The target is a Shedu immune nuclease family protein.

Target sequence: MSAFIGFYVPQIIRFNQIKHEFTFFGDFRADLAVGDSVNNTYCFIEFEDATEDSIFIEKGRSTSDWSPRFEHGFSQIIDWFWKIDDFKNTSLARSIFGSENIEFYGILVIGRDAFISPIDKARLNWRLNKVLVDSRKVICITFDQLARDMRDRLSLYPLIYETESEAEQNISTNESDLS

Starting minibinder sequence: MSKKEKKEKLKEIAKKLKELDIKIQETEKELIEIKEKGEKPDSEAHKKLDEYYKQFFSLAQELEEIMEEMQ

A model of the two together, with the target as the first chain:
Amino acid sequence: MSAFIGFYVPQIIRFNQIKHEFTFFGDFRADLAVGDSVNNTYCFIEFEDATEDSIFIEKGRSTSDWSPRFEHGFSQIIDWFWKIDDFKNTSLARSIFGSENIEFYGILVIGRDAFISPIDKARLNWRLNKVLVDSRKVICITFDQLARDMRDRLSLYPLIYETESEAEQNISTNESDLS
Amino acid sequence: MSKKEKKEKLKEIAKKLKELDIKIQETEKELIEIKEKGEKPDSEAHKKLDEYYKQFFSLAQELEEIMEEMQ
């Protein structure tokens, strides 16, 4: 999980800090915190549910409503931005993160994009890119998108494709024997 | 764990990930087809899919940890 966040937060280079159920100074809690303690960059992640109405609720022939689960998750990420910004550049931040100066990001994992209409996808993308808090956006990933991205990343690891690499190596060896 | 044991574990995890991915895609397709027919989604299929996602993410993280240990 932690290393796959690099697709969404490429600023995290080393995933050497992982903490489940991270508490923001006793006030809020993230399901997962991941980070790079060398460049002091951290990402806080909230997982909601993966139902067809997790982001939008259909209203018959009316425009879909934002779901309460989405609004809750969105607001939680914004509260995390507030708390970290409030404690950023303090000795307390140094005791927790190993540095007083940290860069941070927030991710909401929610819903399934296969169940979101093209119009509602446009509404979601606009909100995520235009509704900013202190020039920070909430990153939102659906569970099916996360699964696809993880699959794609796993396919890049040579050891997972060892059998394919061995077959390709054998084919290359046969071709070089033509000399 | 030895490098050889780590490689065998990676192969086992990769096989499980491929099997889970098939189940995930089949269940997603089933739910989409139900919605396209105008029927109500099966609550058991939603629960199964949530469980498959969690298992998939957990195994993928275990694989990533072993890969980092081998580097």
């Amino acid at each position: 999980m932690s290393a796959f966040i690099g697709f969404y937060v490429p600023q995290i280079i080393r995933f050497n800090q992982i903490k489940h159920e991270f508490t923001f100074f006793g006030d809020f809690r993230a399901d997962l915190a991941v980070g790079d303690s060398v460049n002091n960059t951290y990402c806080f992640i909230e997982f909601e549910d993966a139902t067809e109405d997790s982001i939008f609720i259909e209203k018959g022939r009316s425009t879909s409503d934002w779901s309460p689960r989405f609004e809750h998750g969105f607001s939680q990420i914004i509260d995390w931005f507030w708390k970290i910004d409030d404690f950023k550049n303090t000795s307390l931040a140094r005791s927790i993160f190993g540095s007083e100066n940290i860069e941070f990001y927030g991710i909401l994992v929610i819903g399934r994009d296969a169940f979101i209409s093209p119009i509602d996808k446009a509404r979601l993308n606009w909100r995520l890119n235009k509704v900013l808090v202190d020039s920070r956006k909430v990153i939102c990933i659906t569970f099916d998108q996360l699964a696809r991205d993880m699959r794609d990343r796993l396919s890049l690891y040579p050891l997972i494709y060892e059998t394919e690499s061995e077959a390709e190596q054998n084919i290359s060896t046969n071709e070089s024997d033509l000399s | 764990m030895s490098k050889k044991e780590k490689k065998e574990k990676l192969k086992e995890i990769a096989k499980k990930l491929k099997e889970l991915d098939i189940k995930i895609q089949e269940t997603e397709k089933e739910l989409i087809e139900i919605k396209e027919k105008g029927e109500k989604p099966d609550s058991e299929a939603h629960k199964k899919l949530d469980e498959y996602y969690k298992q998939f993410f957990s195994l993928a993280q275990e694989l990533e940890e072993i890969m980092e240990e081998m580097q």

All structures and outcomes here were computed, and none was confirmed by experiment.

## Mutant 1: E68Q

The binder replacement E68Q came out about level with the starting design in the prediction. Neither glutamate nor glutamine at this helix 2 position made steady contact with the target, which probably explains why the charge mattered little. The starting design was kept.

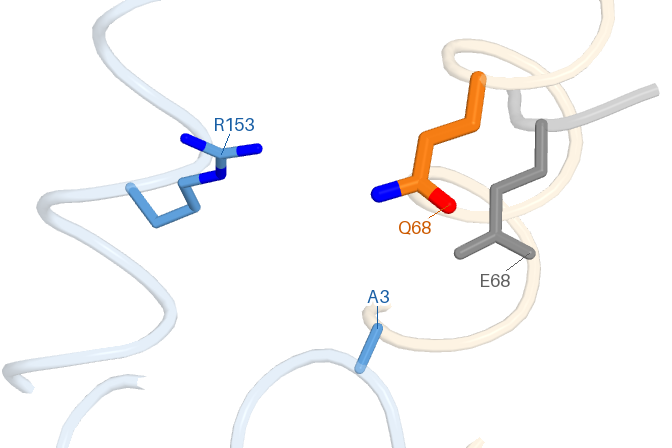
E68Q near target A3 and R153, with the old side chain in gray, the new one in orange and target residues in blue. Throughout, dashed lines are the polar contacts of just the one model drawn; only those that persist from model to model count as bonds in the text.

## Mutant 2: D21A, E33K, P41I

Together, D21A, E33K and P41I fell behind the starting design, and the mutant could not be placed reliably on the target. In helix 1, D21 had formed a salt bridge with target R151, which alanine cannot do. E33 had lacked steady contacts and loop residue P41 had only grazed target E52, so the missing carboxylate is a likely, though unisolated, cause.

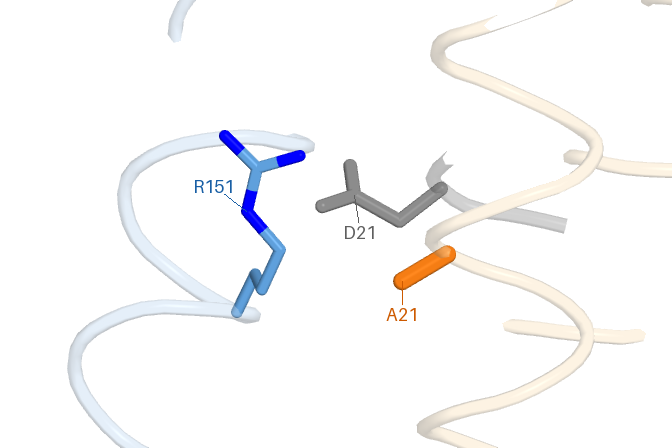
D21A beside target R151.

## Mutant 3: K35E, Y53L, L63A

K35E, Y53L and L63A came out far behind the starting design, with no dependable predicted binding mode. Y53 had rested against target A50, F143, D144 and A147, and L63 against target Y157 and I160. Smaller side chains probably covered these surfaces poorly, while K35E reversed a charge that had paired with target E58.

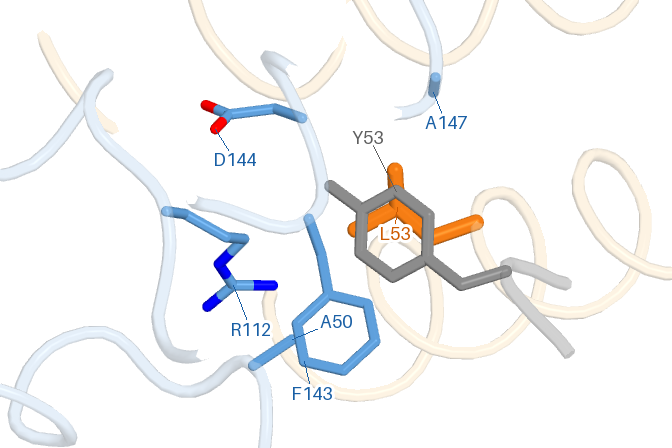
Y53L among target A50, R112, F143, D144 and A147.

## Mutant 4: I32D

I32D put the binder far ahead in the prediction and gave the best design so far. Isoleucine at this helix 1 position had touched target A114, whereas aspartate formed a salt bridge with target R112. The neighbors adjusted: binder E28 now lay against R112, while H46 lost its hydrogen bond to it and L49 its contact. Pairing the arginine with a negative charge apparently outweighed the losses.

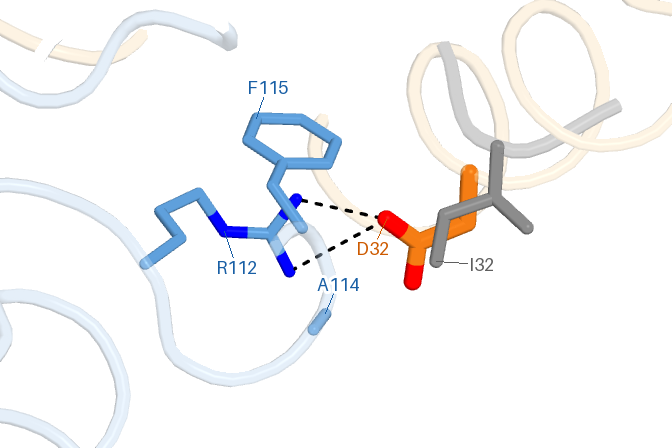
I32D with target R112, A114 and F115.

## Mutant 5: F57Y

Added to the I32D design, F57Y came out behind. The helix 2 phenylalanine had nestled among target M1, F47, F143, L146, A147 and M150. Tyrosine kept only F47 and M150 of these and reached target L32, suggesting that its hydroxyl suited this nonpolar pocket poorly.

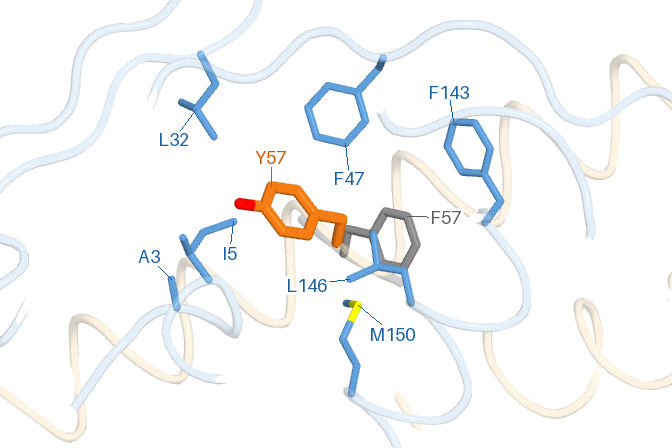
F57Y with target L32, F47, F143, L146 and M150.

## Mutant 6: Y53F, L63I

The prediction placed Y53F with L63I far behind the I32D design. F53 preserved the ring's packing but lost the hydrogen bond to target R112, and binder E28 came close to the like charge of target D144. I63 added contacts with target L154 and I160. The lost hydroxyl may have mattered, but so may isoleucine, whose branching suits a helix less well than leucine's.

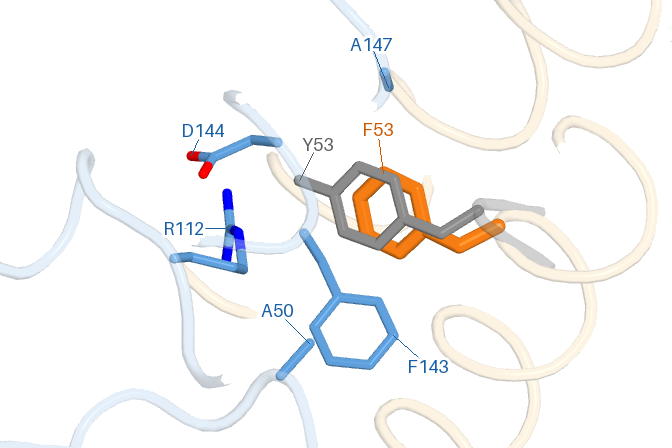
Y53F with target A50, R112, F143, D144 and A147.

## Mutant 7: L31F

L31F trailed the I32D design in the prediction. Leucine in helix 1 had only brushed target R112 and F115, and the larger ring settled against F115. However, binder K35 lost its salt bridge with target E58, which may have offset the added packing.

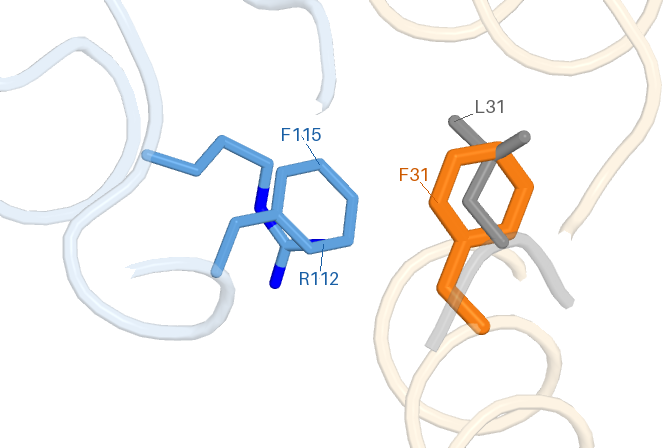
L31F beside target R112 and F115.

## Mutant 8: K54F, Q61S

K54F and Q61S, both in helix 2, came out ahead and joined I32D in the best design so far. K54 had had no steady partner, but F54 lay against target F47 and F143. Q61 had touched target M1 and I18; serine stayed against M1 and hydrogen-bonded to its backbone. The aromatic packing, the hydrogen bond or both could explain the gain.

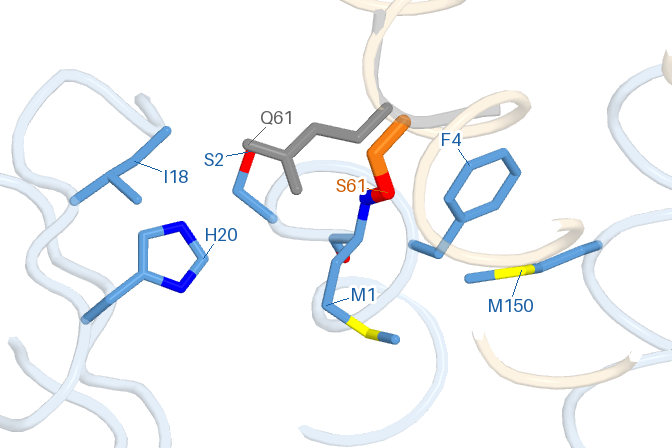
Q61S near target M1, S2, F4 and I18.

## Mutant 9: K7I, F56T

With K7I and F56T, the binder dropped far behind mutant 8 in the prediction. I7 gained a contact with target E164, but T56 hardly reached target M150, where the phenylalanine had rested. Binder E64 and M67 also stopped packing against target Y157, so helix 2 may have been seated less well.

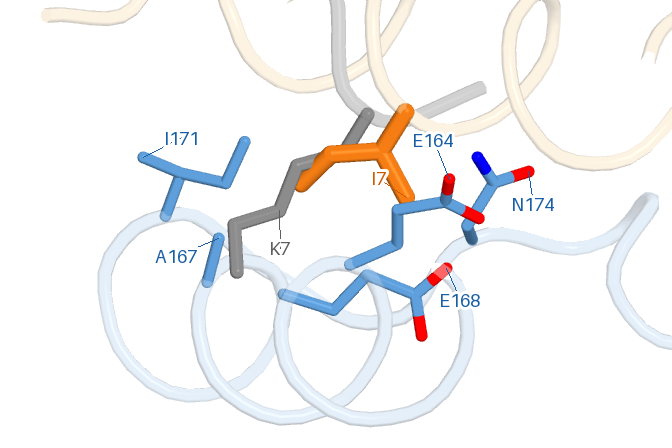
K7I near target E164, A167, E168 and I171.

## Mutant 10: L17M

L17M came out behind mutant 8. Methionine in helix 1 made fuller contact with target L154 than leucine had, while binder E64 lost its packing against target Y157. The contacts do not clearly explain the result.

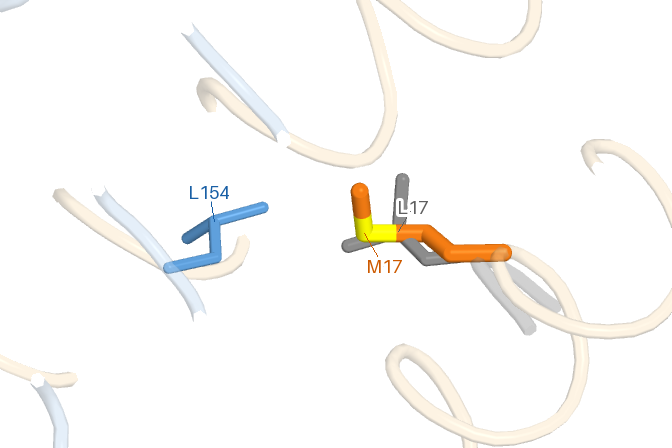
L17M beside target L154.

## Mutant 11: K35E, F54L, F56M

The combination of K35E, F54L and F56M finished behind mutant 8 in the prediction. Position 35 still touched target F115, but L54 kept target F47 without reaching F143, and position 56 exchanged target M150 for A147 and R151. Losing the aromatic rings may have loosened the fit, although the charge reversal could have contributed.

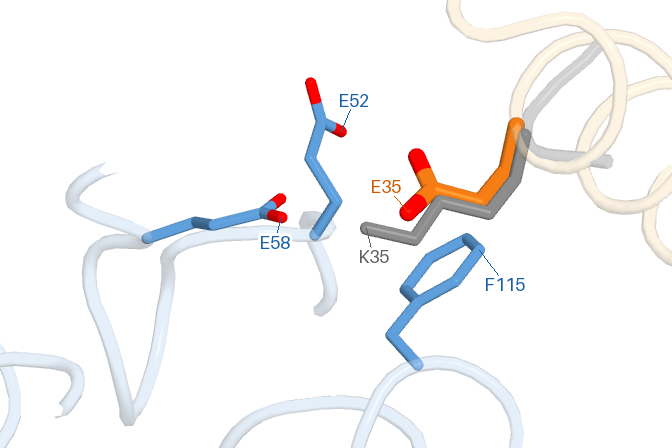
K35E with target E52, E58 and F115.

## Mutant 12: D32I, H46F

D32I and H46F left the binder far behind mutant 8. F46 added target E52 and R112 to the histidine's contacts, and I32 touched target F115. Yet the salt bridges from binder D32 and E28 to R112 disappeared, and a new one from D50 apparently did not compensate. This agrees with mutant 4, though H46F may share the responsibility.

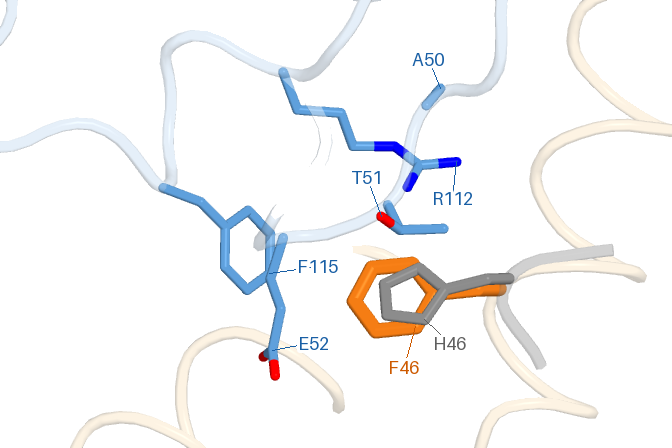
H46F among target T51, E52, R112 and F115.

## Mutant 13: D21K, K35M

D21K with K35M came out far behind mutant 8, and its predicted placement was uncertain. D21K put a positive charge where aspartate had paired with target R151, probably turning attraction into repulsion. The effect of replacing K35, which had lain against target F115, could not be separated.

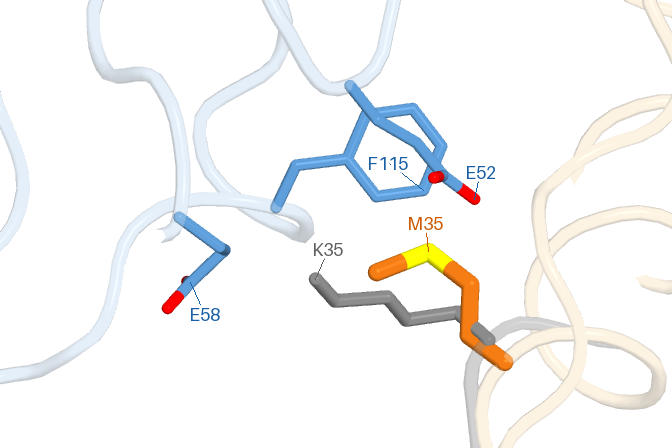
K35M laid onto the earlier design's pose, near target E52, E58 and F115.

## Mutant 14: F57Y

F57Y, this time made in mutant 8, fell behind in the prediction. Tyrosine retained the pocket contacts, added target F47 and hydrogen-bonded to the backbone of target F143, while binder E64 lost touch with target A3. Since tyrosine trailed in both backgrounds, burying its hydroxyl may cost more than a hydrogen bond repays.

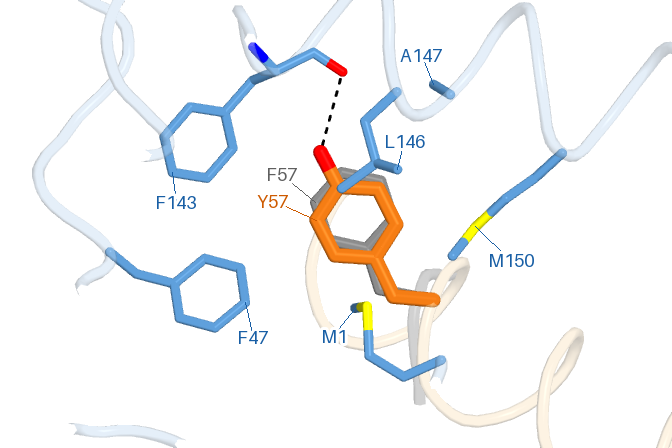
F57Y among target M1, F47, F143, L146, A147 and M150.

## Mutant 15: E64H

The prediction put E64H behind mutant 8. Histidine at this helix 2 position kept the contact with target A3 and the hydrogen bond to target Y157. It lost the glutamate's salt bridge with target R153 and its packing against F4 and Y157, suggesting that both charge and shape counted.

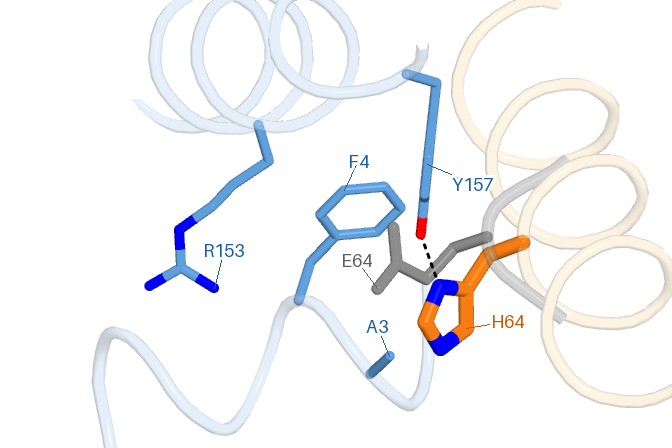
E64H with target A3, F4, R153 and Y157.

## Mutant 16: K40D, F57R

K40D and F57R landed far behind mutant 8, without a trustworthy predicted arrangement on the target. Loop residue K40 had formed a salt bridge with target D53, which aspartate would tend to repel. F57R put a charge on the residue that had filled the nonpolar pocket. Either could have disrupted the interface.

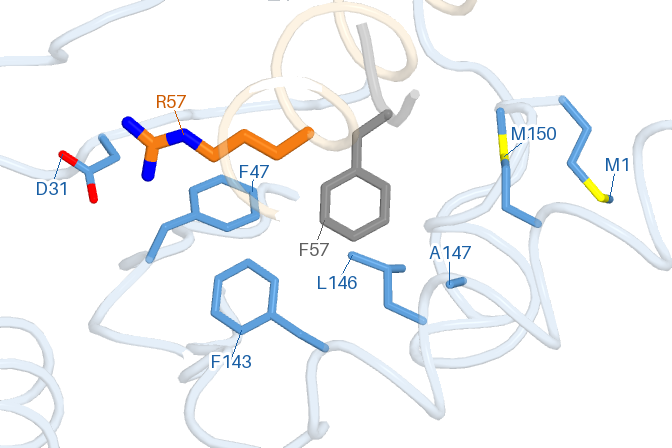
F57R with target M1, F47, F143, L146 and M150.

## Mutant 17: K35Y, D50Q, L63F

K35Y, D50Q and L63F came out ahead of mutant 8 in the prediction and were kept. Y35 retained the contact with target F115, hydrogen-bonded to its backbone and reached target E52. Q50 removed a negative charge beside target D49, and its backbone partner shifted from target A50 to E48. F63 spread beyond target Y157 and I160 onto L154 and L159. Reduced repulsion and broader packing are both plausible reasons, but no replacement was tested alone.

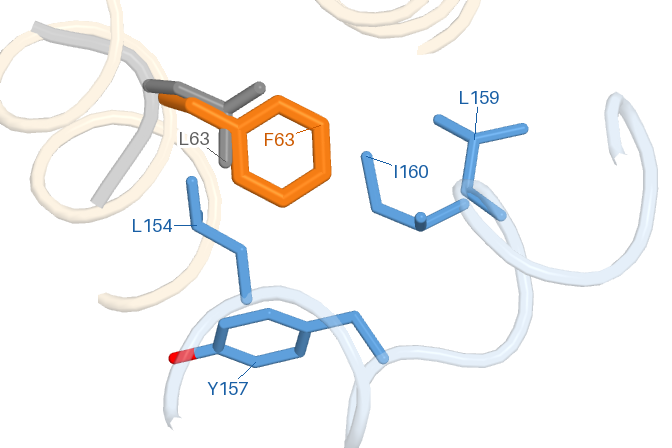
L63F among target L154, Y157, L159 and I160.

## What the target favors

The best design overall was mutant 17, which carried I32D, K35Y, D50Q, K54F, Q61S and L63F and came out far ahead of the start, with a confidently predicted interface.

Final sequence: MSKKEKKEKLKEIAKKLKELDIKIQETEKELDEIYEKGEKPDSEAHKKLQEYYFQFFSLASEFEEIMEEMQ

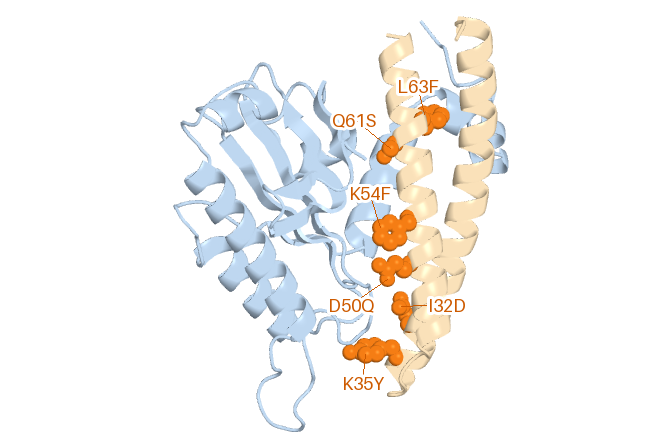
The final complex, with the target in pale blue, the binder in pale orange and side chains that differ from the start as orange spheres.

The predictions favored an aromatic face on binder helix 2: F57 in the nonpolar pocket around target L146 and M150, Y53 against target F143 with its hydroxyl bonded to R112, and F54 and F63 on nearby hydrophobic patches. Around this core they favored acidic side chains facing arginines, with binder D32, D21 and E64 paired to target R112, R151 and R153, respectively. Binder Y35, Q50 and S61 added hydrogen bonds to the target backbone. The evidence was clearest for D32, F57 and E64, whose positions were changed singly.

The predictions argued against polar or charged groups at binder position 57, against removing the paired acids and, less directly, against shrinking the side chains at 53, 54, 56 and 63. Extra contact alone was not enough, as L17M and L31F showed.